# Designing a minibinder against hemerythrin

## The target and its site

The target is a hemerythrin from Eubacteriales, possibly a single domain of the full protein.

Target sequence: MYYIDTLMREHEYIIKLTDHILAVSKEILHGNVNASAIKTITDVIKNYADGYHHKKEEDLVFKAMLDNLGELAEKLVTSGMLVEHDLARYERMMIELSLENYEKDHTDEARLELIGHLMSYRSLLIRHADKENKVVYPFAMKNLPEEIQKHLDEETKVFEEENKEQRDKYIEIINKF

Starting binder, 63 residues: RRSLRELMRRAARALGNASEDAEWFPMARLPGDEILFMSDDGAYLILDRDEFEEVIRRYGDLR

Folding the sequences together gives this model.
């Protein structure tokens, strides 16, 4: 189904972003805090991983699961995946705060907090994407009625057209990072 | 707590609904200190903390 294929492709870009996060974290470990690169990373998190990819999931496939499936789907979405989306938002905010604190005072503790939140975001998103690819998306495809899934394909195409400039901007940033 | 026998029946049913090679994931933390586990082939099991520890003790992990 198109609505799943495009979400899984977006996970590949998010995994590439987590590779950039690892690279930046290694530089911090070796004494180089590249504030411009870190701000670019949090901008991509906010506007691509969260503001495009997670928003698409929340508005479309997760809403369809909540509207059309039973208590298992409700637990999976509301107590599972949406909580993990919020944890990802928390880690992004803590990266931003940790960078601000490091810029004020270049302590070892401030560097460790910055590395910690960068690596926590990476670890969370790798596991989160894996669970969606292996469990959540197959669950949706198996259990959602065929007509709902065809509608999700069409809604996905509309969402992507309405947000094309945002998507293309941030994919280019991820690719040329 | 439900009896150990009742727990092991639930665990055996869920594991039997999954393939022998299935990978299991903690998917959600639920009210009442429960965790939803799901396999990559769609089986699921909801366990509280004590039940999870007992399943791990008897099976080594959820598989």
């Amino acid at each position: 189904m198109y609505y799943i294929d495009t979400l899984m492709r977006e996970h590949e870009y998010i995994i590439k972003l987590t590779d950039h996060i690892l690279a930046v974290s290694k530089e911090i470990l070796h004494g180089n805090v590249n504030a411009s690169a870190i701000k670019t990373i949090t901008d991509v998190i906010k506007n691509y991983a969260d503001g495009y990819h997670h928003k698409k999931e929340e508005d479309l496939v997760f809403k369809a699961m909540l509207d059309n499936l039973g208590e298992l789907a409700e637990k999976l979405v509301t107590s599972g995946m949406l909580v993990e989306h919020d944890l990802a938002r928390y880690e992004r905010m803590m990266i931003e705060l940790s960078l601000e604190n490091y810029e004020k005072d270049h302590t070892d503790e401030a560097r460790l907090e910055l590395i910690g939140h960068l690596m926590s975001y990476r670890s969370l998103l790798i596991r989160h994407a894996d669970k969606e690819n292996k469990v959540v998306y197959p669950f949706a495809m198996k259990n959602l009625p065929e007509e709902i899934q065809k509608h999700l394909d069409e809604e996905t195409k509309v969402f992507e057209e309405e947000n094309k400039e945002q998507r293309d901007k941030y994919i280019e940033i991820i690719n040329k990072f | 707590r439900r009896s150990l026998r009742e727990l092991m029946r639930r665990a055996a049913r869920a594991l039997g609904n999954a393939s022998e090679d299935a990978e299991w994931f903690p998917m959600a933390r639920l009210p009442g200190d429960e965790i939803l586990f799901m396999s990559d082939d769609g089986a699921y099991l909801i366990l509280d903390r004590d039940e999870f520890e007992e399943v791990i003790r008897r099976y080594g992990d959820l598989r």

The site spans two helical stretches of the target. One contributes L72, K75, L76, S79, G80 and M81, and the other D130, K131, K134, V135, V136 and F139, so hydrophobic side chains lie among lysines. The binder meets them with three strands and adjoining loops. Below, residues numbered above 63 belong to the target and all others to the binder.

Structures and outcomes alike are computer predictions, not measurements. Each variant is built on the best design so far and compared with it.

## R10L, R29I and D40T

These substitutions are predicted to tighten the binder's hold on the target. Loop residue 40 rests against target K134 as either aspartate or threonine. Position 29, in the first strand, still only grazes S79, and position 10, in the first helix, makes no lasting contact. Binder E23 no longer sits close to the like-charged D130, which may relieve repulsion, but no single substitution can be credited. All three are carried forward.

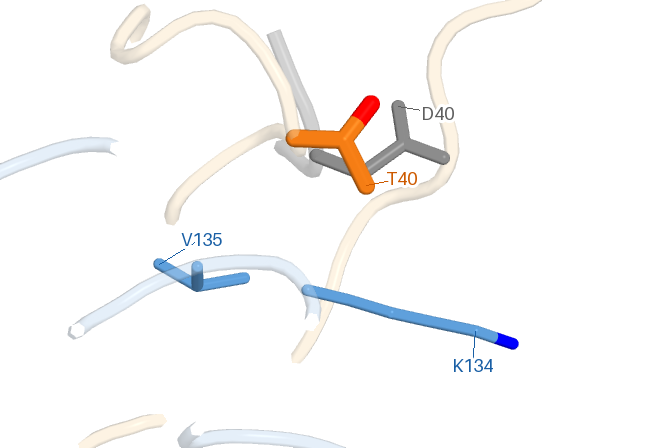
D40T beside target K134 and V135, with the old side chain in gray, the new one in orange and target residues in blue. Throughout, dashed lines are the polar contacts of just the one model drawn; the discussion ignores those that don't recur across predictions.

## L30I and T40E

Should this pair be adopted, the target is expected to be held more weakly. Isoleucine keeps the contact that L30, in the first strand, makes with target K75. Glutamate at 40, however, only brushes K134, where threonine lies against it. An opposite charge near a lysine evidently does not guarantee a gain. The pair is dropped.

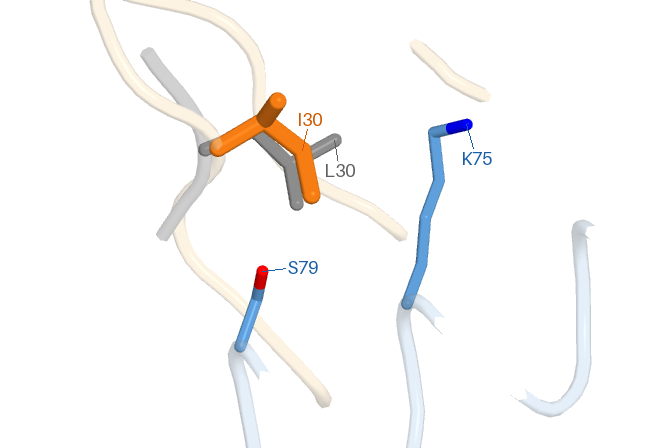
L30I with target K75 and S79.

## I29F and S39A

Introducing I29F and S39A lowers the predicted affinity. Position 29 skims target S79 before and after, and position 39, in the second strand, likewise skims V135. These marginal contacts do not explain the loss, and neither substitution is kept.

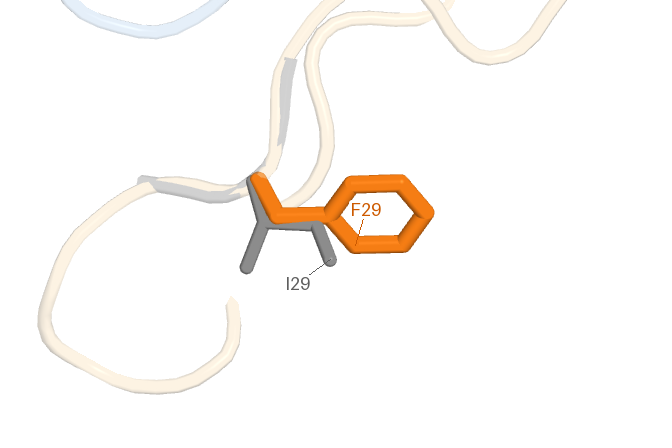
I29F, with no target residue close enough to be drawn.

## F25L and S39A

If these are introduced, binding is predicted to weaken. F25, in the first strand, lies across target K131, K134 and V135; a broad ring suits both the valine and the hydrocarbon stems of the lysines. Leucine keeps the lysines but loses V135, and E23 is again close to D130. Reduced coverage is a plausible cause, although S39A, still at the fringe of V135, may contribute. The variant is set aside.

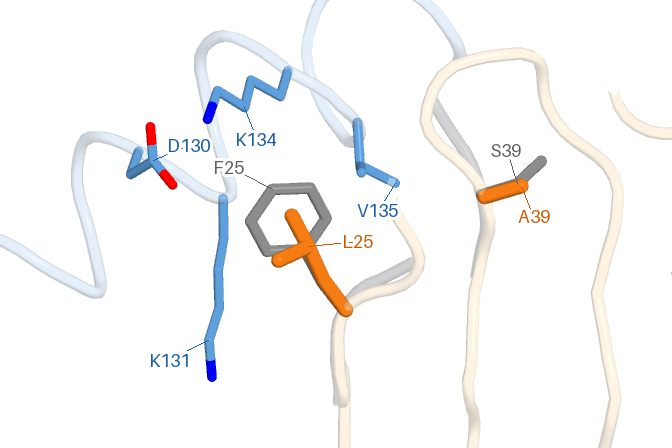
F25L and S39A with target D130, K131, K134 and V135.

## F25H and L36Q

F25H with L36Q is expected to lower affinity sharply. The variant has no reliable modelled placement, so its contacts cannot be read. It puts polar groups in place of both the F25 ring and L36, a second-strand residue that nestles against target L72 and L76. Such groups are probably costly to bury there. Both are discarded.

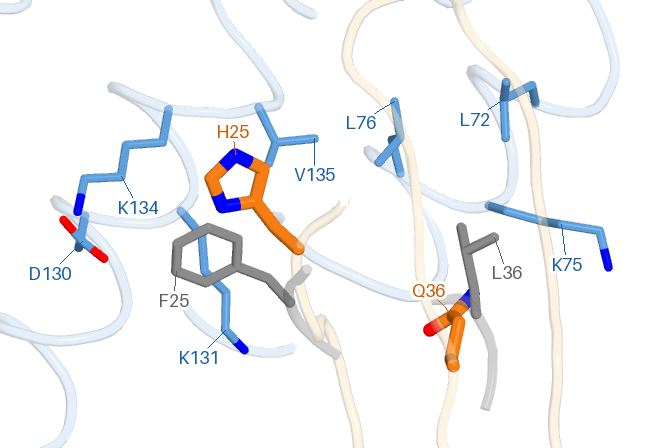
F25H and L36Q with target L72, K75, L76, D130, K131, K134 and V135.

## M27I and D41N

Applied to this binder, these yield a far looser predicted complex, with no dependable binding geometry. M27, in the first strand, bridges the site by touching target L76, K131 and V135, whereas loop residue D41 only grazes K142. Isoleucine is shorter and branches near the backbone, so it may be unable to span that gap, though the lost charge at 41 could also matter. Neither is retained.

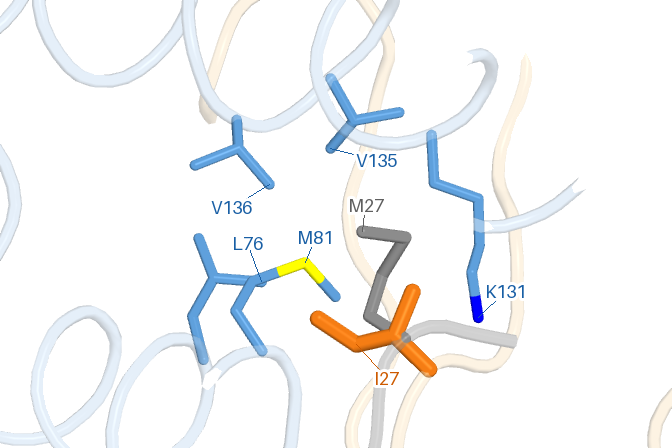
M27I laid onto the earlier design's pose, with target L76, M81, K131, V135 and V136.

## M38F and T40W

The predicted effect of this change is a much looser hold, and the binder's position becomes uncertain. M38, in the second strand, fits among target L72, L76, V135 and F139, while T40 lies against K134. Rigid aromatic rings may crowd spaces that a flexible methionine and a small threonine occupy comfortably. The best design so far stands.

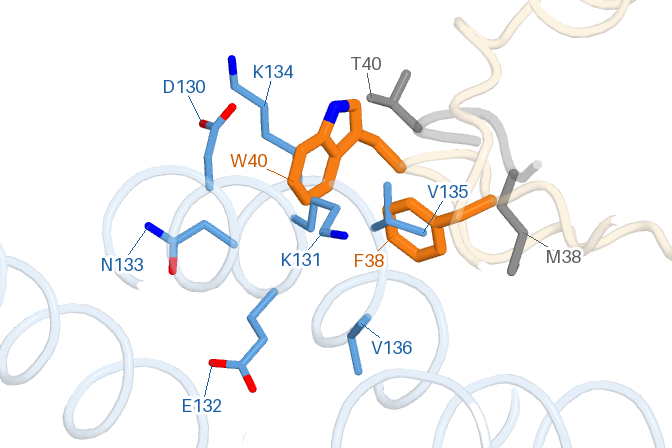
M38F and T40W laid onto the earlier design's pose, with target D130 through V136.

## F25N and S39A

Should these be adopted, the target is predicted to be held far more weakly, and no convincing complex emerges. This variant differs from the F25L and S39A variant only at position 25, so the comparison is informative: leucine preserves a placement against the target and asparagine does not. The surface of K131, K134 and V135 appears to favor a hydrophobic partner over a small amide. The pair is dropped.

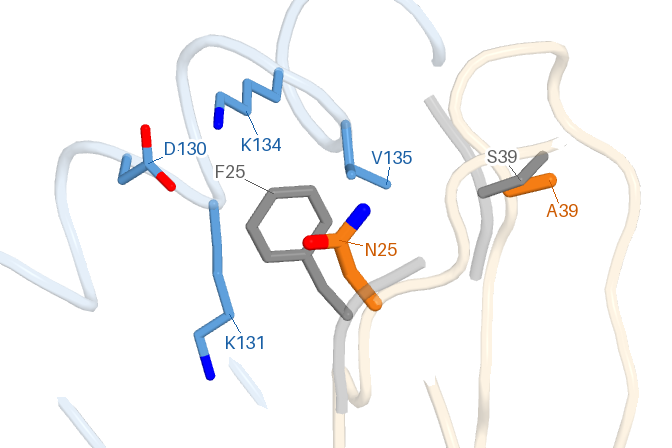
F25N and S39A with target D130, K131, K134 and V135.

## P26K, T40S and D41G

Introducing this trio greatly lowers predicted affinity and leaves the docking unresolved. P26, in the first strand, hydrogen-bonds through its backbone to target K131. Lysine there removes proline's rigidity and adds positive charge near the target's lysines. Serine and glycine also trim the loop that meets K134 and grazes K142. Any of these could hurt, and none is kept.

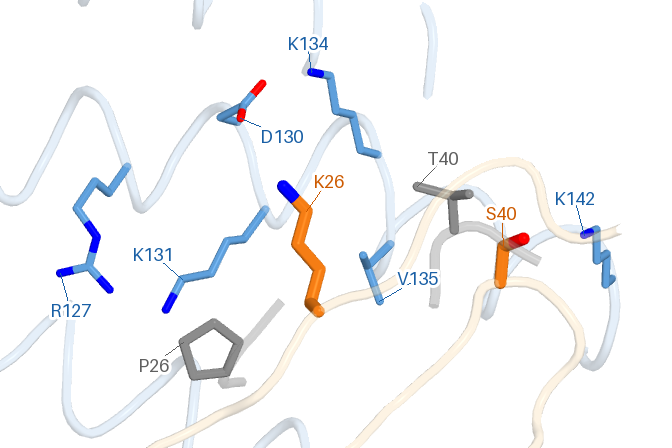
P26K and T40S laid onto the earlier design's pose, with target R127, D130, K131, K134, V135 and K142.

## M27F and T40Q

If this pair is introduced, binding is expected to weaken greatly. No trustworthy complex shows what replaces the contacts of M27 with target L76, K131 and V135, or of T40 with K134. Phenylalanine, like isoleucine earlier, is hydrophobic, which suggests that position 27 depends on shape too, although neither is tested alone. The variant is discarded.

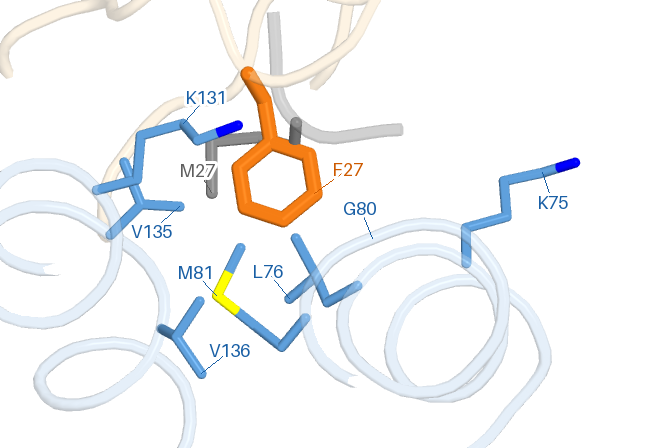
M27F with target K75, L76, G80, M81, K131, V135 and V136.

## E23M, M38S and D41S

These are expected to lower affinity steeply, and the binder finds no well-defined position. E23M removes a loop's salt bridge to target K134. M38S leaves a small hydroxyl group facing the hydrophobic patch of L72, L76, V135 and F139, and D41S removes a charge near K142. Lost packing and lost attraction may both contribute. None is carried forward.

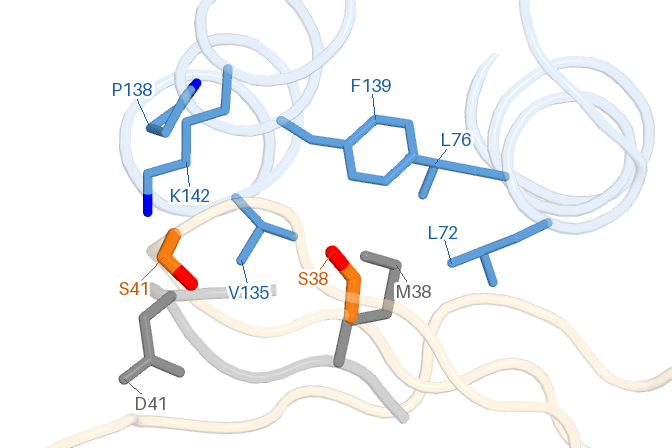
M38S and D41S laid onto the earlier design's pose, with target L72, L76, V135, P138, F139 and K142.

## F25Y, T40W and I46D

Together these yield a much looser binder in the prediction, without a credible arrangement on the target. Tyrosine adds a hydroxyl to the ring over K131, K134 and V135, and tryptophan adds bulk beside K134. Aspartate replaces I46, which reaches from the third strand to K75, trading nonpolar contact for charge. The loss cannot be pinned on any one, and all are dropped.

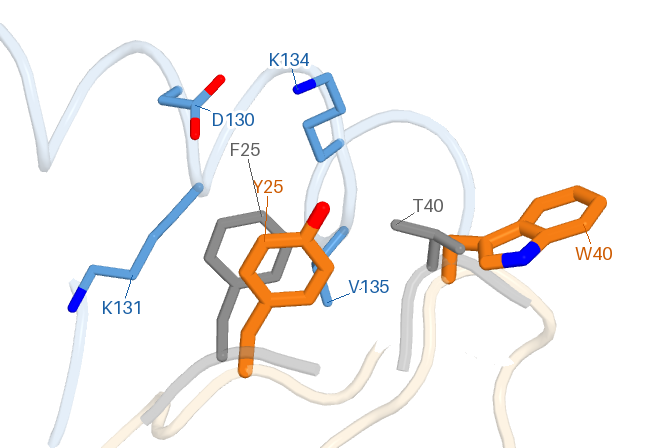
F25Y and T40W with target D130, K131, K134 and V135.

## R9Y and F52M

This change is predicted to give a tighter hold. Positions 9 and 52 lie in the first and second helices, and neither touches the target consistently before or after. At the interface, M38 loses its contact with L72, which does not explain a gain. An indirect effect through the binder's fold is possible. Both substitutions join the best design so far.

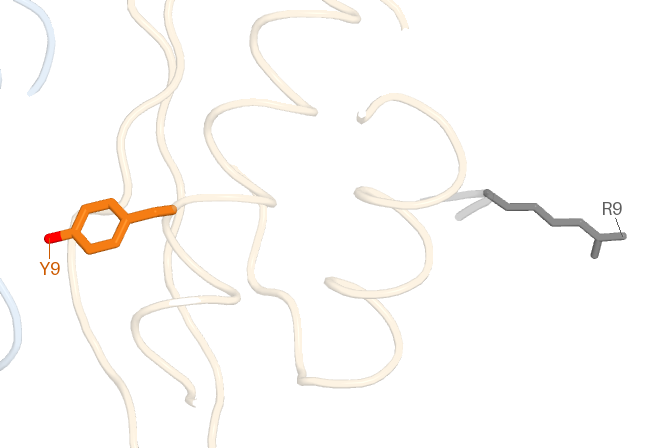
R9Y, with the old binder laid onto the new pose and no target residue close enough to be drawn.

## P26L, L30I and L36P

Should these be adopted, the modelled hold is far weaker, with no reliable placement. Beforehand, P26 hydrogen-bonds to target K131, L30 contacts K75, and L36 lies against L72, K75 and L76. Proline at 36 both shortens the side chain and removes a backbone hydrogen-bond donor, so it may disrupt the second strand, though the other substitutions could share responsibility. The trio is set aside.

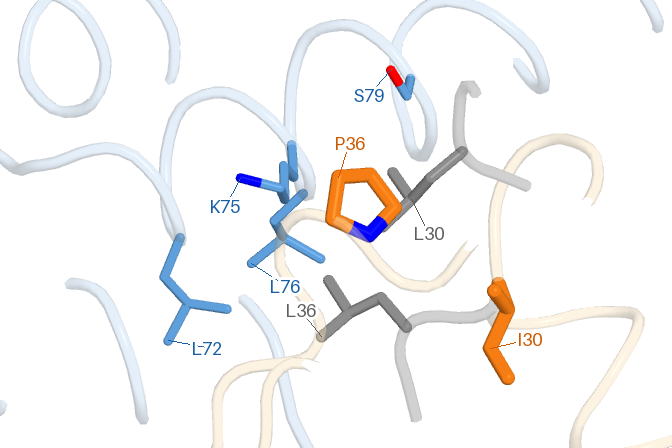
L36P and L30I laid onto the earlier design's pose, with target L72, K75, L76 and S79.

## F25I and L30P

Introducing these markedly lowers predicted affinity, and the complex is too uncertain to interpret. Isoleucine lacks the flat face that F25 presents to target K131, K134 and V135. Proline replaces the leucine against K75 and may distort the first strand as well. Neither is kept.

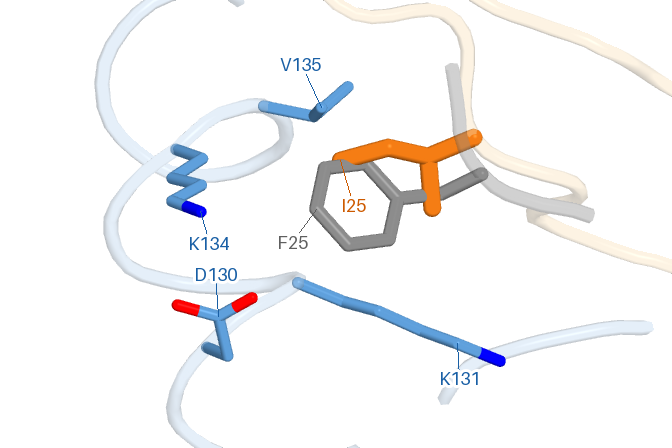
F25I with target D130, K131, K134 and V135.

## A28T, T40E and Y44M

If these are introduced, binding is predicted to weaken substantially. Threonine at 28, in the first strand, keeps alanine's contact with target S79 and adds hydrogen bonding to the backbone of S79 and G80. Methionine at 44, in the third strand, retains L72 and also reaches F139, while E40 stays against K134. However, L36 and I46 both lose K75. The new contacts may come at the expense of the fit elsewhere, and the variant is dropped.

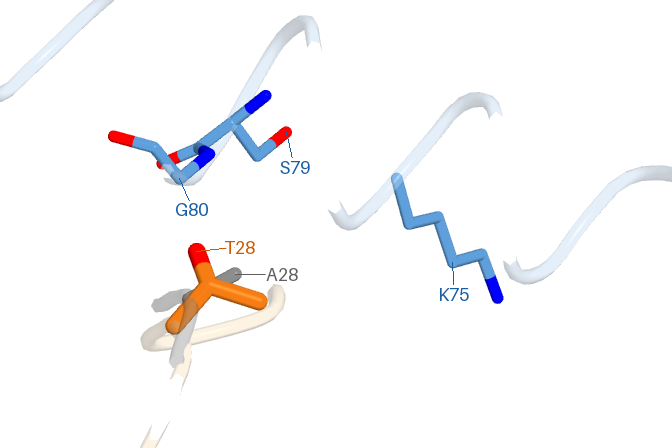
A28T with target K75, S79 and G80.

## G16N and L45R

G16N with L45R is expected to raise affinity. Neither position 16, in the first helix, nor position 45, in the third strand, has a persistent target contact in either form. Direct interactions therefore do not explain the gain, which might reflect a change within the binder. Both are carried forward.

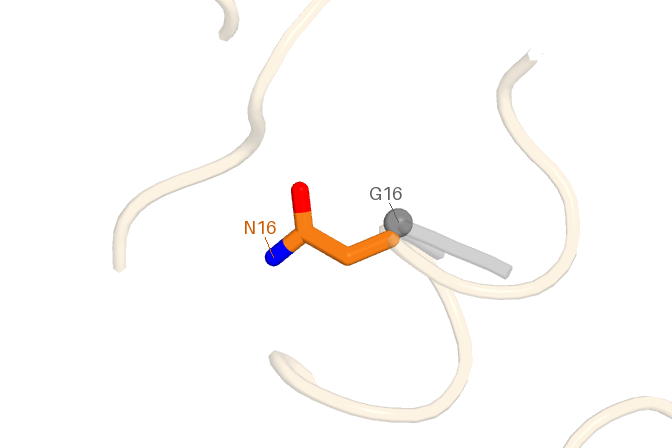
G16N, with no target residue close enough to be drawn.

## The resulting design

The best design overall carries R9Y, R10L, G16N, R29I, D40T, L45R and F52M. It is predicted to bind far better than the starting design, with a confidently modelled interface.

Final sequence: RRSLRELMYLAARALNNASEDAEWFPMAILPGDEILFMSTDGAYRILDRDEMEEVIRRYGDLR

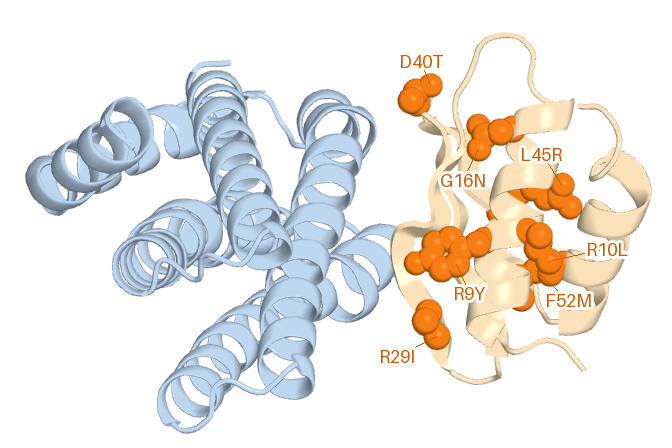
The whole final complex, with the target in pale blue, the binder in pale orange and side chains that differ from the start as orange spheres.

## What this target wants from a binder

The predictions favor a hydrophobic strand surface that covers both helical stretches. At its center, binder F25 lays an aromatic ring over target K131, K134 and V135, and flexible M27 links L76 to K131 and V135. M38 fits against L76, V135 and F139, and L36 covers L72 and L76. Around them, L30 and I46 supply nonpolar contact with K75, Y44 meets L72, and small A28 sits against S79.

Polar interactions border this core. The P26 backbone hydrogen-bonds to K131, and E23 forms a salt bridge with K134, despite again lying near D130 in the final design. Compact T40 also rests against K134.

The predictions discourage polar replacements at 25, 36 and 38, reshaping the methionines at 27 and 38, new prolines in the strands, and long or bulky residues at 40. Because substitutions come in groups, most of these preferences remain inferences. The predicted gains come from variants that leave the central side chains intact and mostly alter positions with little or no target contact.